Side-chain replacements in a minibinder against bacterial alanyl-tRNA synthetase

The target was bacterial alanyl-tRNA synthetase, possibly a single domain of the enzyme.

Target sequence: MTKKVFWDNPYLTELNTVVDTLENDEITLRETIFYAFSGGQESDCGTIEDYPVLEARKEGKQIYYKLPSDHKLKAGDHVLVLIDWRRRYQLMRLHFAAELVLELVCRRFSDVVKVGAHIAEDKARIDFQWYEKISPFINSLQEEAQHIIDIDEEIISAFSDEKNERRYWKINEFAQVPCGGTHVKRTGEIGQIRLKRQNPGKGKERIEIFIL

Starting binder sequence: MSKKQPKLLSPEDVEELRRLAEANIEQMTPEERAELARELERELEALGVKDPEDFEKAFAFLLHKIASRFVDHI

Predicted complex (target, then binder):
């Protein structure tokens, strides 16, 4: 089972490790910094021993990396893992911006249910089953989230259950929320945000989140 | 006490919440499922269901509670 170093230090952009298993064009690693799509957060982009990672997928607790079919790696090989930092940091900032917005929505509207979320390099989005118009509330939600960002709160990230790899983020006197993403250490790192409302269909509302 | 609540959920909305609830439960460990069950029992007792409207509120409450109980928030 691969050790997820991206939880220990999400700011780490390179890691020397060892190929653990290999089957066809997919490998696993003993340790990794390379996040696979999970919970709506997009995977990293980068390389393993100069091969481009074509896909990173999670199955249970294991992560599989698809490499070009002509790769020459073998189990036991020492490899350098590199990730695109600019992309990683945008994913971290946008993911936590979305966590703040979701928490604020759920506190304010007890009967609203999140039905989807996606964290990309350029924006985040949260989809809700929601019967009221969100337009009257979007500006106040943005102001509340921006306030938490502007006061630069510490974000605690830890295991609630290490065996099952359950994690949480916590901001003292605000919230403790289950989440396995790669988080910034402080809310101030998010910077200036903008929220936009969209209607993806009847009975649905979408909040898009951008970092300026 | 209906504040700005929408009317009863459409069949399509109920089905979506049911699918979300099933997916959430499927991701839980047996221990997590047991804790959820205990939490739901406590909350149902607090609701004090007596009238047909109370049954619908209890059902909607339970469905939302389970559908909102993510292993990961995002």
């Amino acid at each position: 089972m691969t050790k997820k170093v991206f939880w220990d230090n999400p700011y780490l952009t390179e890691l020397n490790t060892v190929v653990d298993t290999l089957e066809n064009d997919e490998i696993t690693l003993r340790e990794t910094i390379f996040y696979a799509f999970s919970g709506g957060q997009e995977s990293d982009c980068g390389t393993i021993e100069d091969y481009p990672v074509l896909e990173a997928r999670k199955e249970g607790k294991q992560i599989y990396y698809k490499l070009p079919s002509d790769h020459k790696l073998k189990a036991g090989d020492h490899v350098l893992v590199l990730i695109d930092w600019r992309r990683r940091y945008q994913l971290m900032r946008l993911h936590f911006a979305a966590e703040l917005v979701l928490e604020l929505v759920c506190r304010r509207f007890s009967d609203v249910v999140k039905v989807g979320a996606h964290i990309a390099e350029d924006k985040a989005r949260i989809d809700f089953q929601w019967y009221e118009k969100i337009s009257p509330f979007i500006n106040s939600l943005q102001e509340e989230a921006q306030h938490i960002i502007d006061i630069d709160e510490e974000i605690i990230s830890a295991f609630s259950d290490e065996k099952n790899e359950r994690r949480y983020w916590k901001i003292n006197e605000f919230a403790q929320v289950p989440c396995g993403g790669t988080h910034v250490k402080r809310t101030g790192e998010i910077g200036q945000i903008r929220l936009k409302r969209q209607n993806p269909g009847k009975g649905k509302e979408r909040i898009e989140i951008f970092i300026l | 006490m209906s504040k700005k609540q929408p009317k009863l959920l459409s069949p399509e909305d109920v089905e979506e919440l049911r699918r979300l609830a099933e997916a959430n439960i499927e991701q839980m460990t047996p221990e997590e499922r047991a804790e959820l069950a205990r939490e739901l029992e406590r909350e149902l007792e607090a609701l004090g269901v007596k009238d047909p409207e109370d049954f619908e509120k209890a059902f909607a409450f339970l469905l939302h509670k389970i559908a909102s109980r993510f292993v990961d928030h995002i």

All structures and binding outcomes described here are predictions drawn from modelled interfaces, and none was measured.

In the first trial, predicted engagement of the target by the E16M variant was essentially unchanged. E16, in the binder's first helix, had packed against the target's V115, hydrogen-bonded to Q129 and formed a salt bridge with K204. Methionine lost the polar interactions but lay against V115 and Q129, while the binder's D13 gained a hydrogen bond to Q129. The salt bridge thus appeared dispensable, and the starting design was kept.

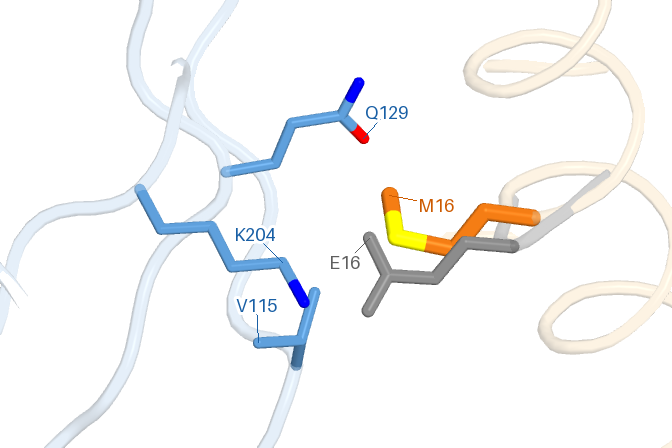
E16M beside the target's V115, Q129 and K204, with the old side chain in gray, the new one in orange and target residues in blue. Only one of the repeated predictions is pictured each time, with dashes for its possible hydrogen bonds; the text follows the consensus of the predictions, so the two can differ.

For S68D+F70M, the predicted outcome was a large loss of affinity. In the third helix, S68 had only grazed the target's V112 and V113, whereas F70 had rested against K114. The variant could not be placed reliably on the target. Either the added charge or the missing aromatic ring may have been responsible, and both replacements were discarded.

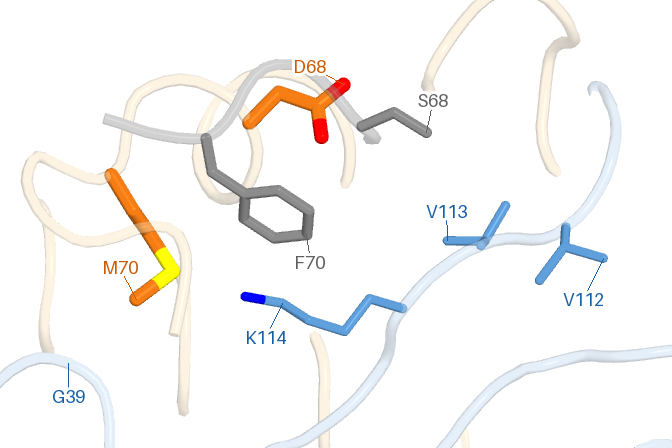
S68D+F70M with the target's V112, V113 and K114.

Modelled binding under V71E+H73F was impaired. In the binder's C-terminal tail, V71 had packed against the target's R166. H73 had hydrogen-bonded to E99, packed among L102, E103 and V177, and bonded through its backbone to K114 and P178. No dependable pose emerged. Phenylalanine cannot donate a side-chain hydrogen bond and would plausibly suit this acidic site poorly, although V71E may have shared the blame.

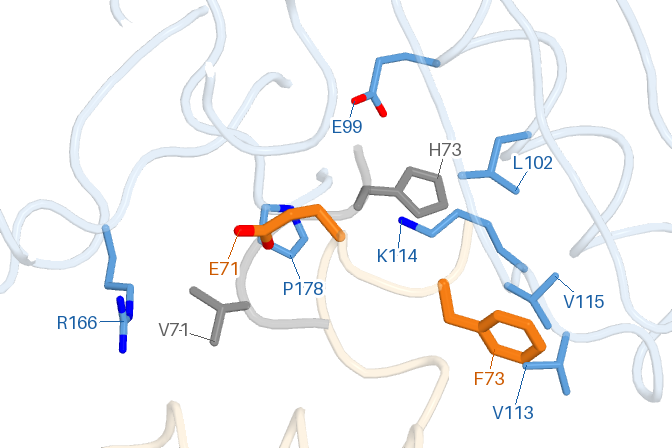
V71E+H73F laid onto the earlier pose, near the target's E99, L102, K114, R166 and P178.

Computed engagement by the E16S variant remained about level with the starting design, which was again retained. The short serine gave up the glutamate's contacts with the target's V115 and Q129 and merely brushed K204. As with methionine, the result suggested that position 16 contributed little.

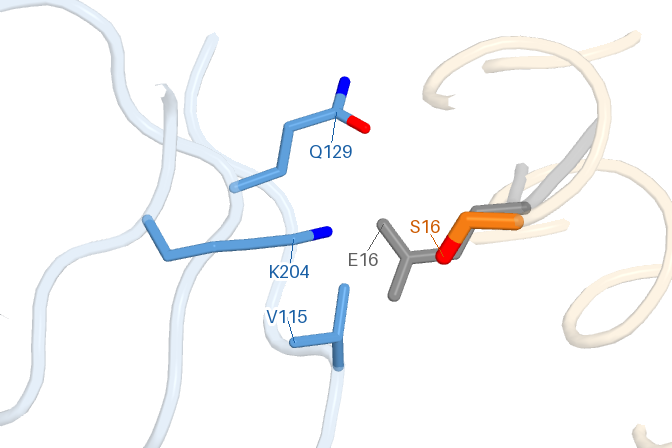
E16S with the target's V115, Q129 and K204.

The next trial, L17Y+L20I, gave a predicted loss of affinity. Both leucines belonged to the first helix, L17 lying against the target's V113 and Q129, and L20 against V115. The variant's position was uncertain. A bulkier tyrosine or a β-branched isoleucine might have fitted this largely nonpolar strand surface less well, but their effects could not be separated.

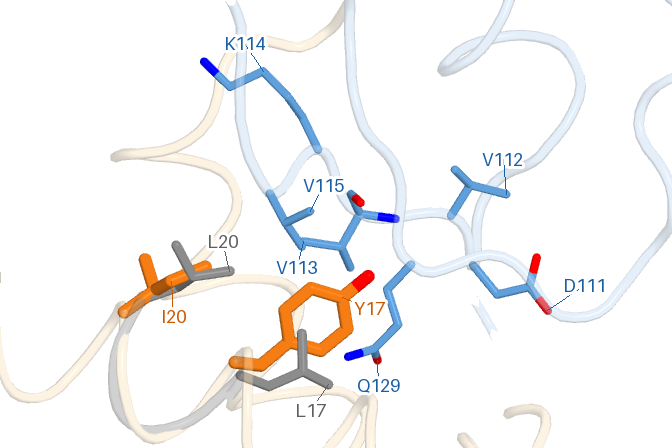
L17Y+L20I laid onto the earlier pose, near the target's V113, V115 and Q129.

Binding under Q5Y+D13F was also predicted to be impaired. Q5, in the N-terminal loop, had scarcely reached the target's D111. D13, in the first helix, had packed against Q129 and Y131, hydrogen-bonding to the former through its backbone and to the latter through its side chain. The model did not settle on a pose. Losing the carboxylate's bond to Y131 was a possible cause, though Q5Y was not tested alone.

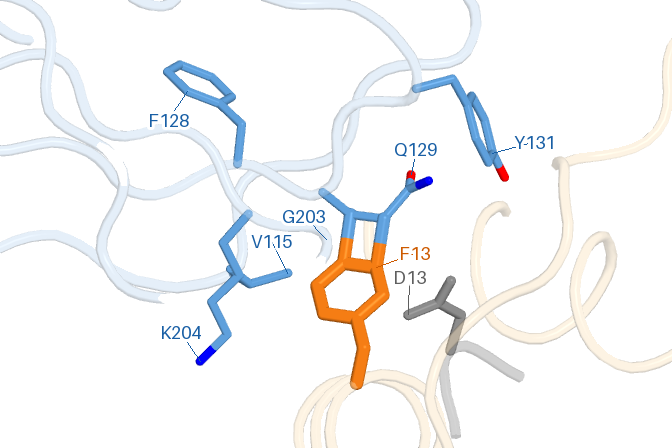
D13F with the target's V115, Q129, Y131 and K204.

Predicted engagement by the I74R variant waned sharply. The binder's terminal isoleucine had occupied a pocket formed by the target's H95, A98, E99, L102, A117 and I119, and no credible arrangement was found with arginine. Despite the presence of E99, this pocket is lined mostly by nonpolar groups and probably could not accommodate a long, charged side chain.

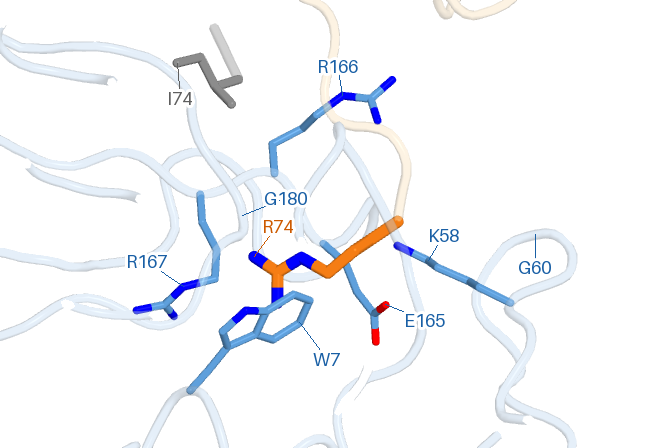
I74R laid onto the earlier pose, with target residues including E165, R166, R167 and G180.

For H73R, the prediction was a gain of affinity. Arginine retained the histidine's packing against the target's L102, E103 and V177 and its backbone bonds to K114 and P178. In place of the histidine's hydrogen bond, it formed salt bridges with E99 and E103 and bonded to the backbone of E99. The binder's neighbouring I74 lost its backbone bonds to H95 and E99, but pairing a positive charge with the glutamates apparently outweighed this. The variant became the best design so far.

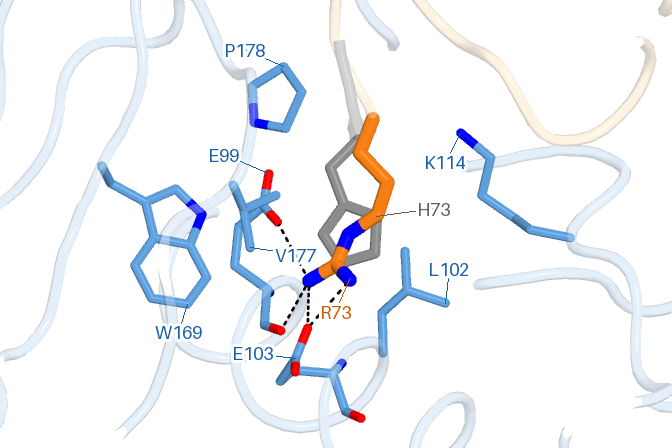
H73R with the target's E99, L102, E103, V177 and P178.

Modelled binding under P6F was impaired relative to the H73R design. P6, in the N-terminal loop, had touched the target's Y131 in the starting design, but here neither proline nor phenylalanine held a lasting contact. The contacts did not explain the loss, and proline was kept.

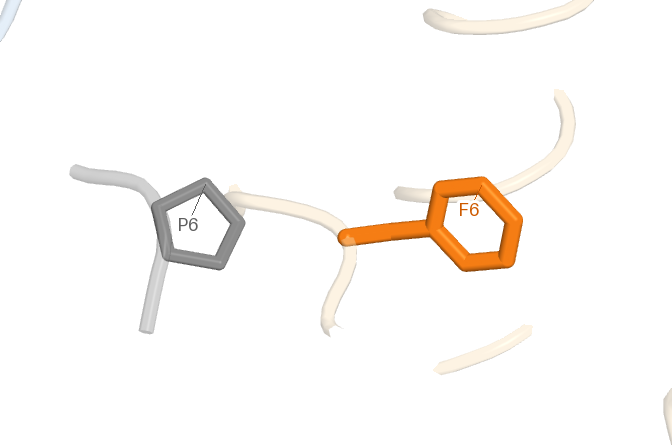
P6F, with the old binder laid onto the new pose and no target residue close enough to be drawn.

Predicted engagement by the L20D+S68E variant intensified. L20 had packed against the target's V115, whereas aspartate made no persistent contact. S68 had barely reached V113, whereas glutamate formed a salt bridge with K114. The pose shifted, so that the binder's Q5 met D111 and hydrogen-bonded to the backbones of D111 and Q129, while E16 left V115 and Q129, and L17 left V113. The new charge pair was chemically reasonable, but this trial could not apportion the gain. Both replacements were carried forward in the best design so far.

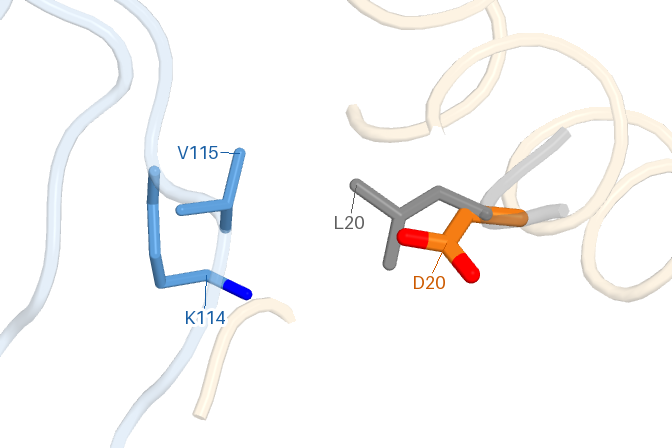
L20D with the target's K114 and V115.

The reversal D20L produced a large predicted loss of affinity. Although D20 had no stable partner on the target, restoring leucine left the complex without a well-defined pose. E68 was therefore insufficient to account for the preceding gain. Aspartate may have favored the shifted arrangement indirectly, and it was retained.

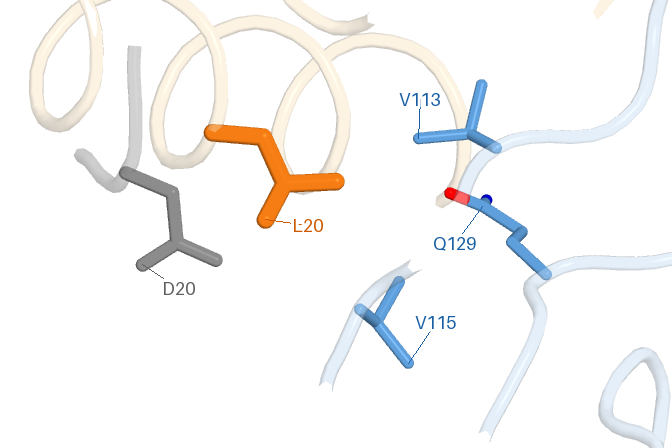
D20L with the target's V113, V115 and Q129.

Computed binding under I74S was severely impaired. Isoleucine had still filled the target's pocket between H95, A98, E99, L102, A117 and I119, and the serine variant could not be positioned with confidence. A small polar side chain would leave this space largely empty. Together with I74R, this pointed to a need for nonpolar bulk of suitable size.

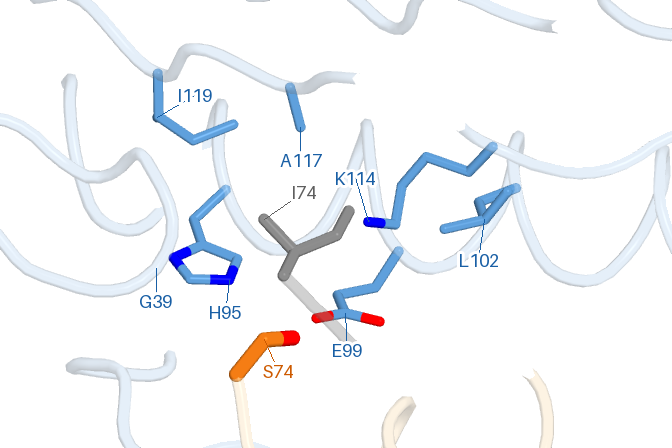
I74S laid onto the earlier pose, near the target's H95, E99, L102, A117 and I119.

Predicted engagement by the L8F variant waned. L8, in the N-terminal loop, had packed against the target's Y131 and hydrogen-bonded to it through the backbone, and phenylalanine kept only the packing. The binder's Q5 also lost its contacts with D111 and Q129, while K4 came to lie against D111. The larger ring seemed to have displaced the loop, so leucine was kept.

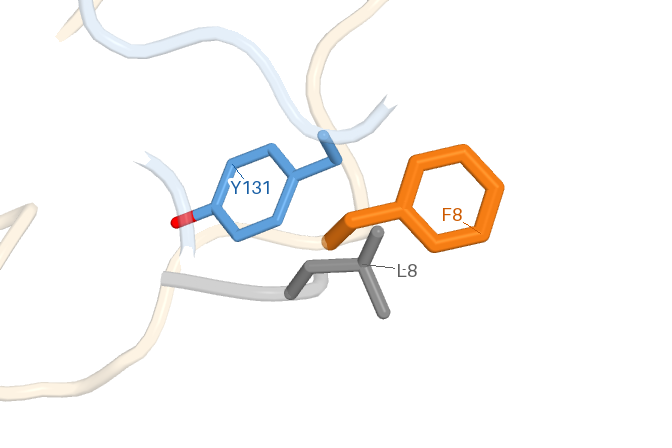
L8F with the target's Y131.

For P6F+D20L, the predicted outcome was a large loss of affinity. Neither P6 nor D20 had consistently touched the target, and the variant had no trustworthy pose. The contacts offered no explanation, but the result agreed with the losses seen for each replacement separately.

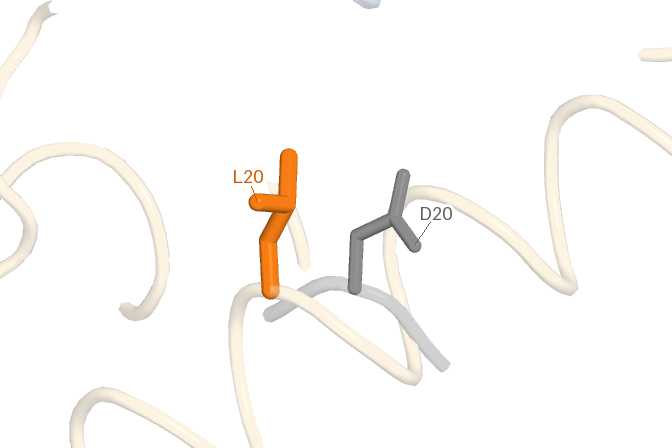
D20L in the P6F+D20L variant, with no target residue close enough to be drawn.

Modelled binding under P6F+D20L+L63A was improved over the best design so far. L20 once more packed against the target's V115, and the binder's Q5 lost its hydrogen bonds to the backbones of D111 and Q129. Positions 6 and 63 made no sustained target contact before or after. This variant differed from the preceding one only by L63A, in the third helix, so that replacement was decisive in this background. The contacts did not show why, although a smaller side chain may have let the binder's helices settle differently and accommodate L20 alongside E68. All three replacements were kept.

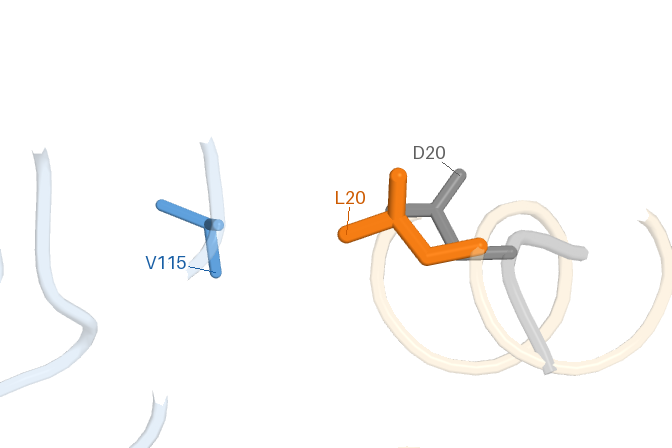
D20L in the P6F+D20L+L63A variant, with the target's V115.

This last variant was the best overall. It differed from the starting design by P6F+L63A+S68E+H73R, had a confidently modelled interface, and was predicted to bind far better.

Final binder sequence: MSKKQFKLLSPEDVEELRRLAEANIEQMTPEERAELARELERELEALGVKDPEDFEKAFAFLAHKIAERFVDRI

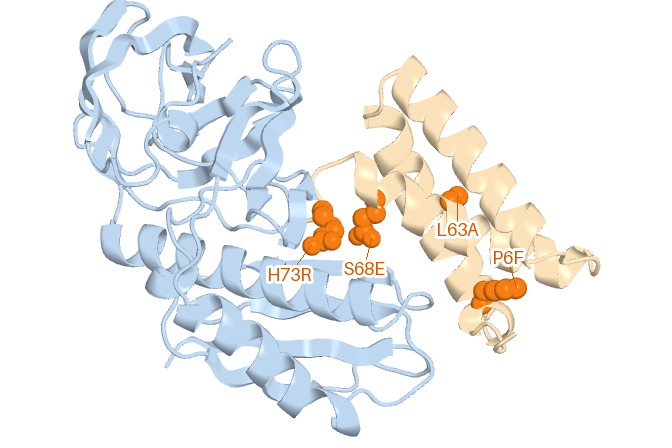
The final complex, with the target in pale blue, the binder in pale orange and the side chains that differ from the start as orange spheres.

Taken together, the predictions favored a binder anchored by its C-terminal tail. Position 74 called for a nonpolar side chain such as isoleucine in the target's pocket around A98, L102, A117 and I119. Position 73 did best with arginine, which paired with the target's E99 and E103 while its backbone held K114 and P178. Along the target's strand surface, the favored design placed E68 against K114, F61, H64 and K65 against V113, and L20 against V115, although leucine at 20 and glutamate at 68 fared well together only when alanine occupied position 63. Near the binder's N-terminus, L8 packed against the target's Y131 and D13 hydrogen-bonded to Q129 and Y131, while position 16 tolerated quite different side chains.

The predictions disfavored arginine or serine at position 74, phenylalanine at 8, and phenylalanine at 6 in the absence of L63A. They also disfavored S68D+F70M, V71E+H73F, L17Y+L20I and Q5Y+D13F, though only as pairs. Beyond these choices, they favored judging replacements in combination, since side chains with no lasting target contact could determine how well the rest of the interface was expected to bind.